Side-chain preferences of an antibody Fv directed at a Burkholderia NTF2 family protein

The target was a nuclear transport factor 2 family protein from Burkholderia, or possibly one domain of it: MVSSSDALYTRQVDTYLKALERGDVAAICALFTPDARIYSPFLGWMQPKPFFDKVDAASGQSRITPIDICVSTTGARRATGYFVYDWGLKDGSAVQFECVDVFEFDDSGLIERMVIVYDTHPVRSAVGDKYA

The starting binder was an antibody Fv with heavy and light variable domains: VH: QVQLVQSGAEVKKPGASVKVSCKGSGYTFTNSYIHWVRQAPGQRLEWIGEIEVELRSPKYNQKFKGRVTLTVDISASTAYMELSSLRSEDTAVYYCARTDSDYWYPGMDIWGQGTLVTVSS VL: DVVMTQSPLSLPVTPGEPASISCRSSQSSNPLAISRRYNWYLQKPGQSPQLLIYGGSNRASGVPDRFSGSGSGTDFTLKISRVEAEDVGVYYCMQGFLFPVTFGQGTKVEIK

Backbone model:
Amino acid sequence: MVSSSDALYTRQVDTYLKALERGDVAAICALFTPDARIYSPFLGWMQPKPFFDKVDAASGQSRITPIDICVSTTGARRATGYFVYDWGLKDGSAVQFECVDVFEFDDSGLIERMVIVYDTHPVRSAVGDKYA
Amino acid sequence: QVQLVQSGAEVKKPGASVKVSCKGSGYTFTNSYIHWVRQAPGQRLEWIGEIEVELRSPKYNQKFKGRVTLTVDISASTAYMELSSLRSEDTAVYYCARTDSDYWYPGMDIWGQGTLVTVSS
Amino acid sequence: DVVMTQSPLSLPVTPGEPASISCRSSQSSNPLAISRRYNWYLQKPGQSPQLLIYGGSNRASGVPDRFSGSGSGTDFTLKISRVEAEDVGVYYCMQGFLFPVTFGQGTKVEIK
């Protein structure tokens, strides 16, 4: 079942993915609460702006292909975005991987927590020093 | 009526530059990407690049990097493609086409009429 | 770059009969991602290309239901269930899942 709140969460996830694809750090950060936290497999827990500044600094041209957006069956203010990230790096190379982001929202529909889940195996050799 | 209208045919010498315009009408121009695609005589379609109109954010086929610049004038609802250092193999019909940025998996659903660019000595 | 290979390159048809065009990409990706970035275009004689199929299998606005797209992985097919005279032209498949966007060689469909 999809509630009106679930429709808001799926719109927020869609907006996030489009802003991420174009590298718009300001638009991305506007979706988060001031206290929001992001878990990254390589970087651990971070605040949104420092995290996306690192992503932007490492990025060239990227393409995101959304696969699905799912909502919670438990009544939680939660949604997931499942997508393929064709991540272009500054040096012109690219790394493609599947990613699942888990979003938890406040009462207003802003993101208060995001957990990034992806298989690190395809990216380990390409990404190590790019984040340094 | 949704349409893209391009500037007229151009004849250029090798080493020159060309700037093709593409004016959109009948839709919200900023809710789109404008793609540029060329077709040399008897050849397949070749994608040059795209520009996200609202943010003026271009992406390019690396084959053309350094020679192509994509821009937009939002107030005029017009996109531009400039190709420099022209060679005879750049002779082609150049198309603009839009995708609607509000959809997940949009196709290039509206195409301009094409602009013939001839490069000859 | 992803190479898109169409077969056949020339397709003479009799009106009223079915036609089928295949397209193969040189690279794979997540099957759902690749199919969602896969489109078909028709370029009628003297005209600009027009979108027929987007997202692998969705007909564009105004496209008759005799056109259908299908496929998965690297293998994709456009079918015309009953060819009509206005269906002549060159058909192109296109992938958009990896940069740069690439098109197939084209399949010229003509009435024999």

The site spanned target strands carrying Gln61 to Ile69, Tyr82, Val84, Gln96 and Glu98, together with a helical stretch from Asp14 to Arg22. In the starting model, light CDR-L1 and CDR-L3 lay along the strands, while heavy CDR-H2 and CDR-H3 reached both strand and helix. Residues were numbered sequentially along each chain, without an antibody numbering scheme. Every structure and binding outcome described here was predicted by computation, and none was measured. Each trial was compared with the best design up to that point, called the parent.

In the first trial, heavy p.Trp104Tyr was predicted to weaken binding greatly. This CDR-H3 tryptophan had donated a hydrogen bond to target Asp14 while resting against target Pro66. Tyrosine is also an aromatic donor, but the variant could not be placed reliably on the target, suggesting that the size and geometry of the indole mattered.

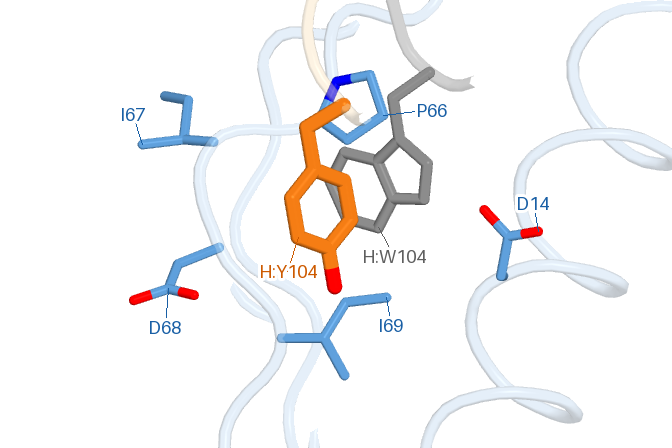
Heavy p.Trp104Tyr beside target Asp14 and Pro66 to Ile69, with the old side chain in gray, the new in orange and target residues in blue. Throughout, dashed lines are the polar contacts of just the one model drawn; only those that persist from model to model count as bonds in the text.

Light p.Arg36Val, in CDR-L1, ranked far worse than the parent. The arginine had lain against target Ile67 and hydrogen-bonded to its backbone. Valine, which gave no dependable model of the complex, has neither the reach nor a side-chain donor for that role.

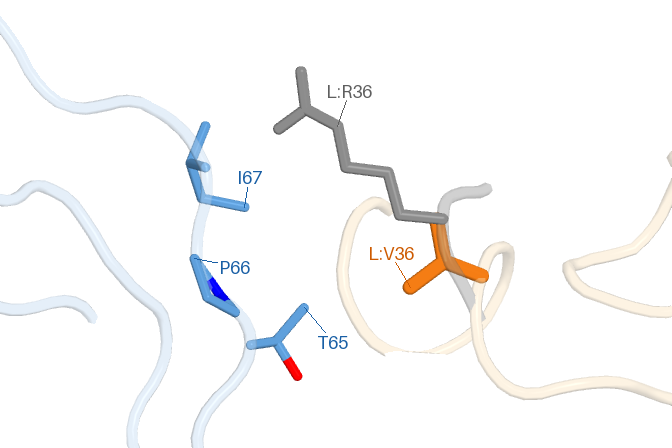
Light p.Arg36Val with target Thr65, Pro66 and Ile67.

Light p.Phe99Asp was predicted to diminish binding. The CDR-L3 phenylalanine had covered target Gln61, Ser62 and Arg63, whereas the variant's placement was uncertain. An acid near Arg63 might have seemed attractive, but it apparently could not replace the broad surface of the ring.

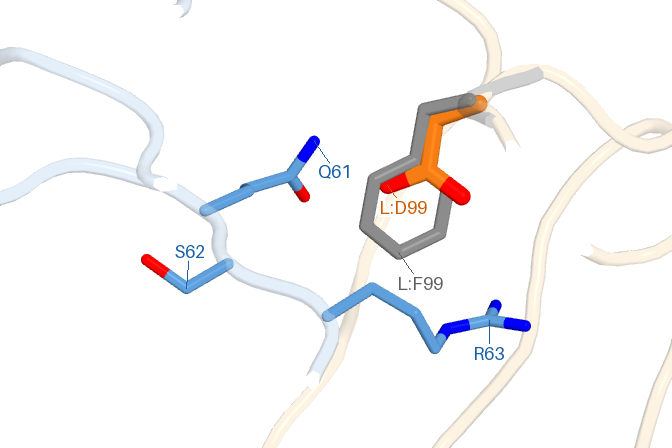
Light p.Phe99Asp laid onto the parent's pose, with target Gln61, Ser62 and Arg63.

Heavy p.Ser101Gly, in CDR-H3, was predicted to be neutral and was not retained. Serine and glycine alike only grazed target Lys18, so the hydroxyl probably contributed little in this parent.

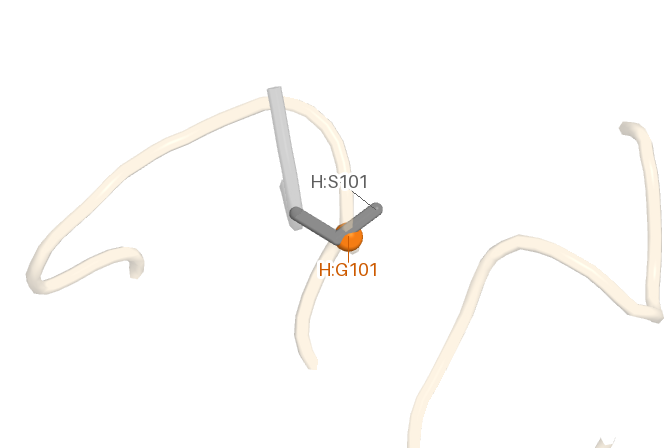
Heavy p.Ser101Gly, with no target residue near enough to be drawn.

With light p.Arg36Tyr, the Fv was predicted to bind more weakly. No trustworthy arrangement emerged to replace the arginine's contacts with target Ile67. The penalty was smaller than for valine, perhaps because tyrosine preserved more of the original length and polarity.

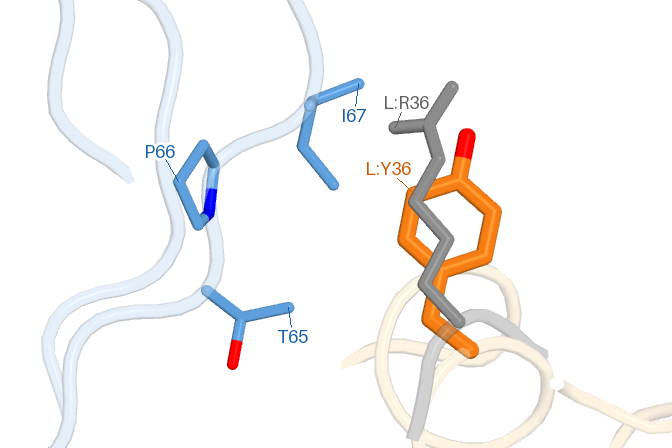
Light p.Arg36Tyr with target Thr65, Pro66 and Ile67.

Light p.Gly96Arg, in CDR-L3, ranked about level with the parent, which was kept. The backbone hydrogen bond to target Arg63 persisted, and the new side chain packed against that residue at the cost of bringing like charges together. Elsewhere, heavy Lys59 gained a hydrogen bond to the target Glu21 backbone, and light Ala33 lost contact with target Val84. These gains and losses may have cancelled.

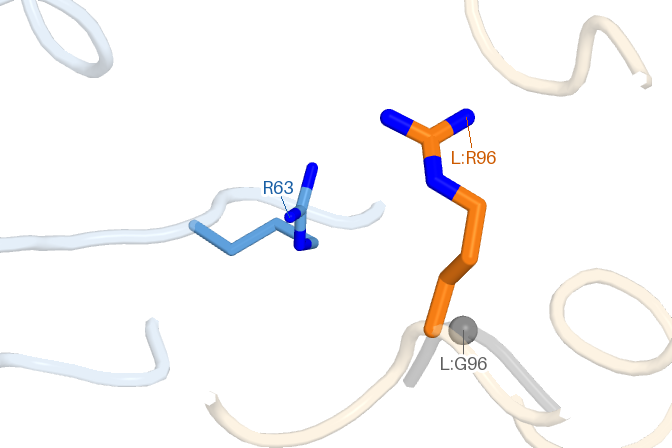
Light p.Gly96Arg with target Arg63.

Light p.Arg37Thr was predicted to be strongly deleterious. Despite the nearby positive charge of target Arg63, this CDR-L1 arginine had packed against Arg63 and Thr65 and hydrogen-bonded to Thr65 and the Ile64 backbone. Threonine was probably too short to span these target residues, and the binding mode was left unresolved.

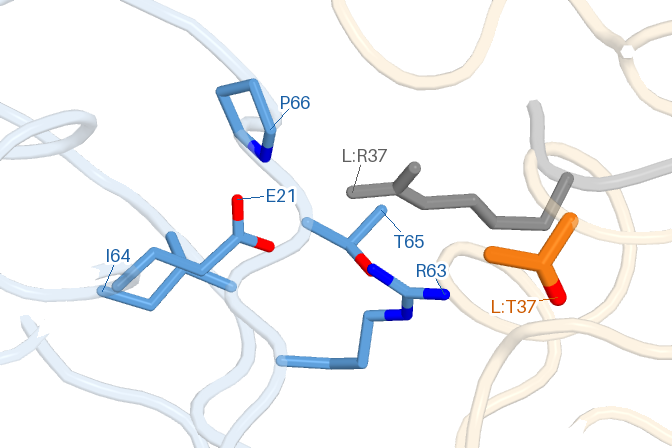
Light p.Arg37Thr with target Glu21 and Arg63 to Pro66.

At the same position, light p.Arg37Lys ranked worse. Lysine kept the charge and much of the length, which may explain why it cost less than threonine, yet it gave no reliable complex. The hydrogen bonds to target Ile64 and Thr65 seemed to depend on arginine's flat guanidinium group, which can donate in several directions.

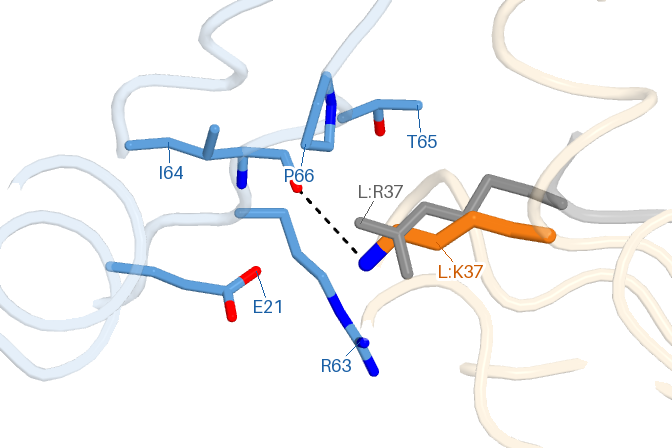
Light p.Arg37Lys with target Glu21 and Arg63 to Pro66.

The light p.Arg37Leu variant was predicted to bind far more weakly. Leucine offered a nonpolar surface but no side-chain hydrogen bonds, and its position on the target could not be established. Hydrophobic bulk alone thus appeared insufficient along this part of the strand.

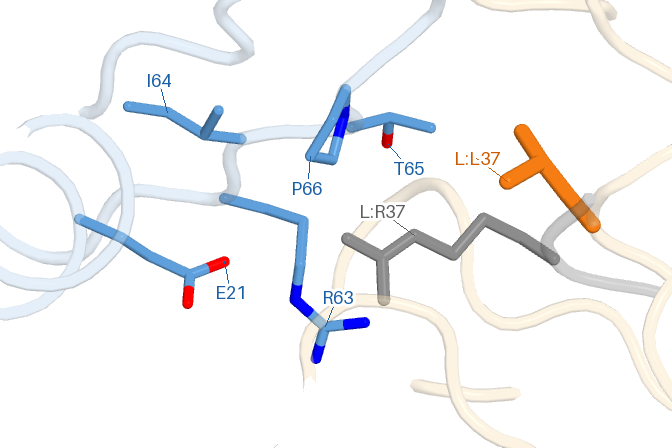
Light p.Arg37Leu laid onto the parent's pose, with target Glu21 and Arg63 to Pro66.

Light p.Ala33Met was predicted to weaken binding. The CDR-L1 alanine had set its methyl group against target Thr65 and Val84. Methionine may have been too large for that space, although the variant's model was too uncertain to demonstrate crowding.

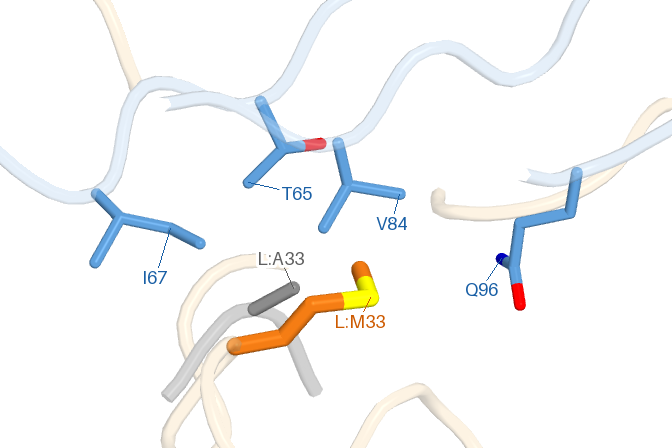
Light p.Ala33Met with target Thr65, Ile67, Val84 and Gln96.

Heavy p.Trp104His ranked far worse. Histidine retained a ring nitrogen that could in principle bond to target Asp14, but offered less surface for target Pro66, and no convincing pose resulted. Together with tyrosine, it suggested that a single ring could not do the indole's work.

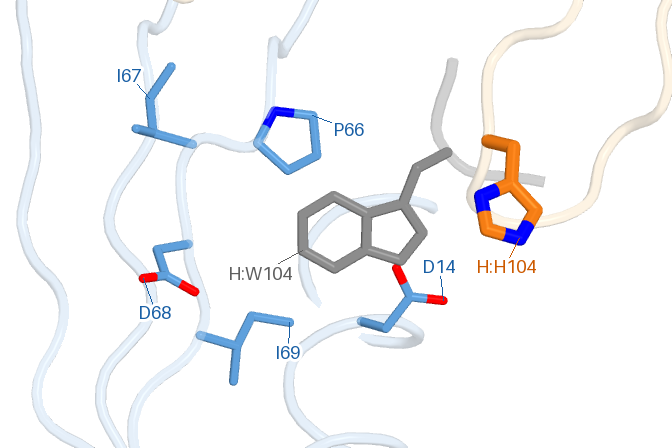
Heavy p.Trp104His with target Asp14 and Pro66 to Ile69.

Heavy p.Glu52Phe, in CDR-H2, was predicted to strengthen binding greatly, and the variant became the parent. The glutamate had made no consistent target contact, whereas phenylalanine packed against target Lys18 and Arg22. Although charged at their tips, these residues have long hydrocarbon stems that can support an aromatic ring, which probably favored the mutation. The surroundings also rearranged. Heavy Glu50 moved its salt bridge from target Arg63 to Arg22, packing against the latter and approaching the like charge of target Glu21, while heavy Leu55 left target Arg22 and Asp24.

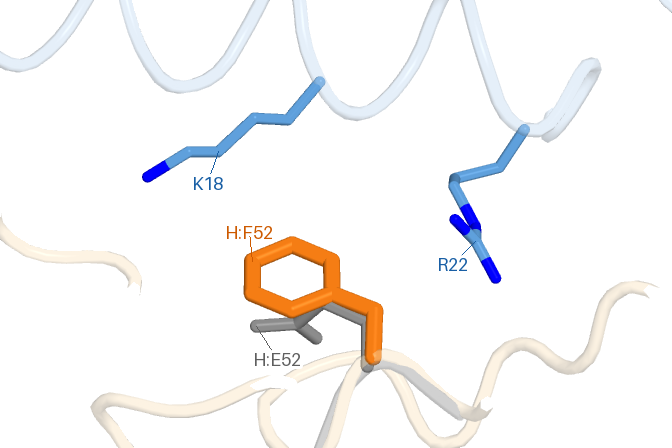
Heavy p.Glu52Phe with target Lys18 and Arg22, the old binder laid onto the new pose.

Heavy p.Phe52Gln ranked worse than this new parent. Glutamine still lay against target Arg22 but no longer against Lys18, and heavy Leu55 lost contact with target Ala27. Salt bridges formed from heavy Glu50 to target Arg63 and from light Arg37 to target Glu21, but apparently did not make up for the lost packing.

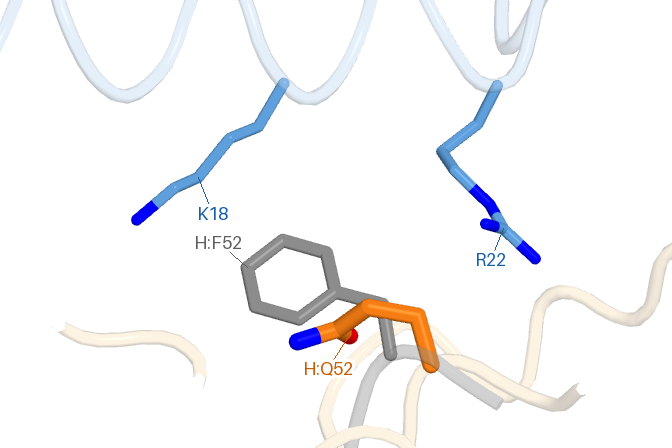
Heavy p.Phe52Gln with target Lys18 and Arg22.

Light p.Val101Pro was predicted to diminish binding sharply. Both residues only brushed target Arg63, so their own contacts did not explain the result. However, light Arg37 and Phe99 each lost their packing against Arg63, suggesting that proline's constrained backbone disturbed CDR-L3 and its neighbors.

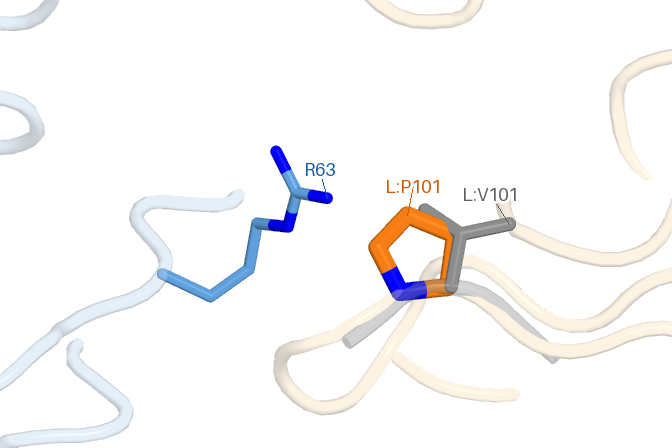
Light p.Val101Pro with target Arg63.

Heavy p.Phe52Asp was predicted to be deleterious. Aspartate exchanged the ring's contacts with target Lys18 and Arg22 for a salt bridge to Arg22, and the Fv shifted. Heavy Glu54 also paired with Arg22, and heavy Leu55 returned to target Arg22 and Asp24. Heavy Glu50 moved away from target Glu21 but lost its hold on Arg22. Across the residues tried at heavy position 52, aromatic packing seemed to count for more than complementary charge.

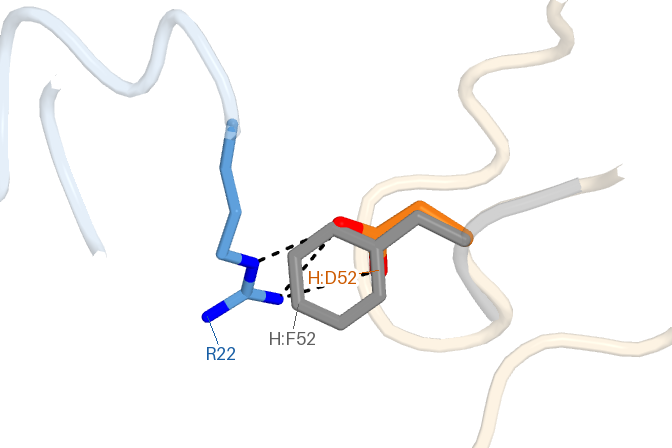
Heavy p.Phe52Asp with target Arg22, the old binder laid onto the new pose.

With light p.Ser29Leu, the Fv was predicted to bind more weakly. In the parent, this CDR-L1 serine had hydrogen-bonded to target Asp86 and Gln96, whereas leucine found no lasting partner. Heavy-chain contacts changed in both directions: for example, heavy Leu55 and Trp104 gained packing against target Thr15 and Leu17, respectively, while heavy Lys59 lost its bond to the target Glu21 backbone. Removal of a hydroxyl from a polar patch was the simplest explanation.

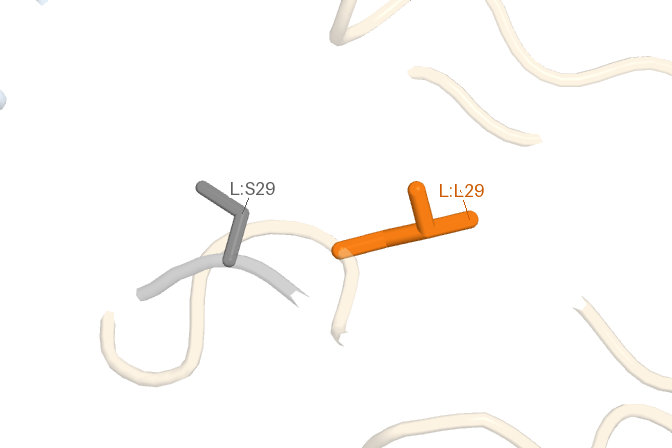
Light p.Ser29Leu, the old binder laid onto the new pose, with no target residue near enough to be drawn.

Light p.Gly96Ser was predicted to boost binding and was carried forward. Serine kept the backbone hydrogen bond to target Arg63 without adding a contact of its own. Light Arg37 regained packing against target Thr65, and heavy Glu50 no longer sat close to target Glu21. The benefit was therefore probably indirect, with a small, uncharged side chain adjusting its surroundings without the repulsion that arginine may have introduced here.

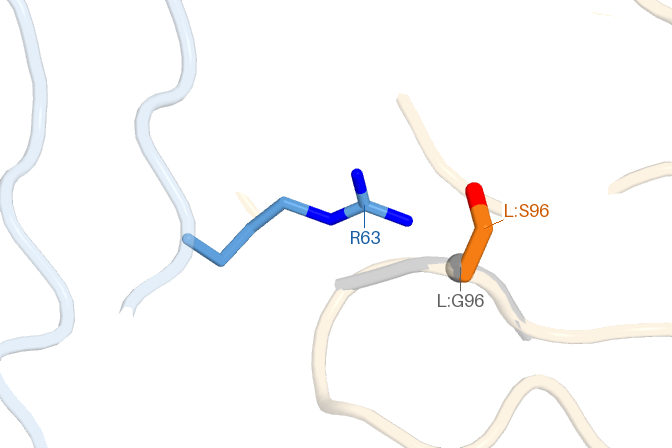
Light p.Gly96Ser with target Arg63.

The best design overall combined heavy p.Glu52Phe with light p.Gly96Ser. It ranked far better than the start, and its interface was predicted with moderate confidence.

Its sequence was: VH: QVQLVQSGAEVKKPGASVKVSCKGSGYTFTNSYIHWVRQAPGQRLEWIGEIFVELRSPKYNQKFKGRVTLTVDISASTAYMELSSLRSEDTAVYYCARTDSDYWYPGMDIWGQGTLVTVSS VL: DVVMTQSPLSLPVTPGEPASISCRSSQSSNPLAISRRYNWYLQKPGQSPQLLIYGGSNRASGVPDRFSGSGSGTDFTLKISRVEAEDVGVYYCMQSFLFPVTFGQGTKVEIK

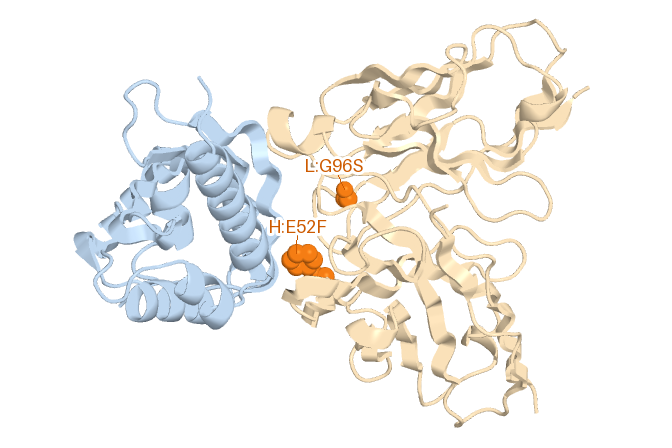
The whole final complex, with the target in pale blue, the binder in pale orange and the side chains of heavy Phe52 and light Ser96 as orange spheres.

Taken together, the predictions favored a binder that engaged both the helix and the strands. On the heavy chain, they called for phenylalanine at position 52 against target Lys18 and Arg22, and tryptophan at position 104 linking target Asp14 and Pro66. On the light chain, they favored arginines at positions 36 and 37 along target Arg63 to Ile67, phenylalanine at 99 over target Ser62 and Arg63, a small side chain at 33, and serines at 29 and 96. They disfavored smaller rings at heavy 104, any tested replacement of those arginines including lysine, added hydrophobic bulk at light 29 or 33, and proline at light 101. They also disfavored trading either phenylalanine for an acid, even where a target arginine lay within reach.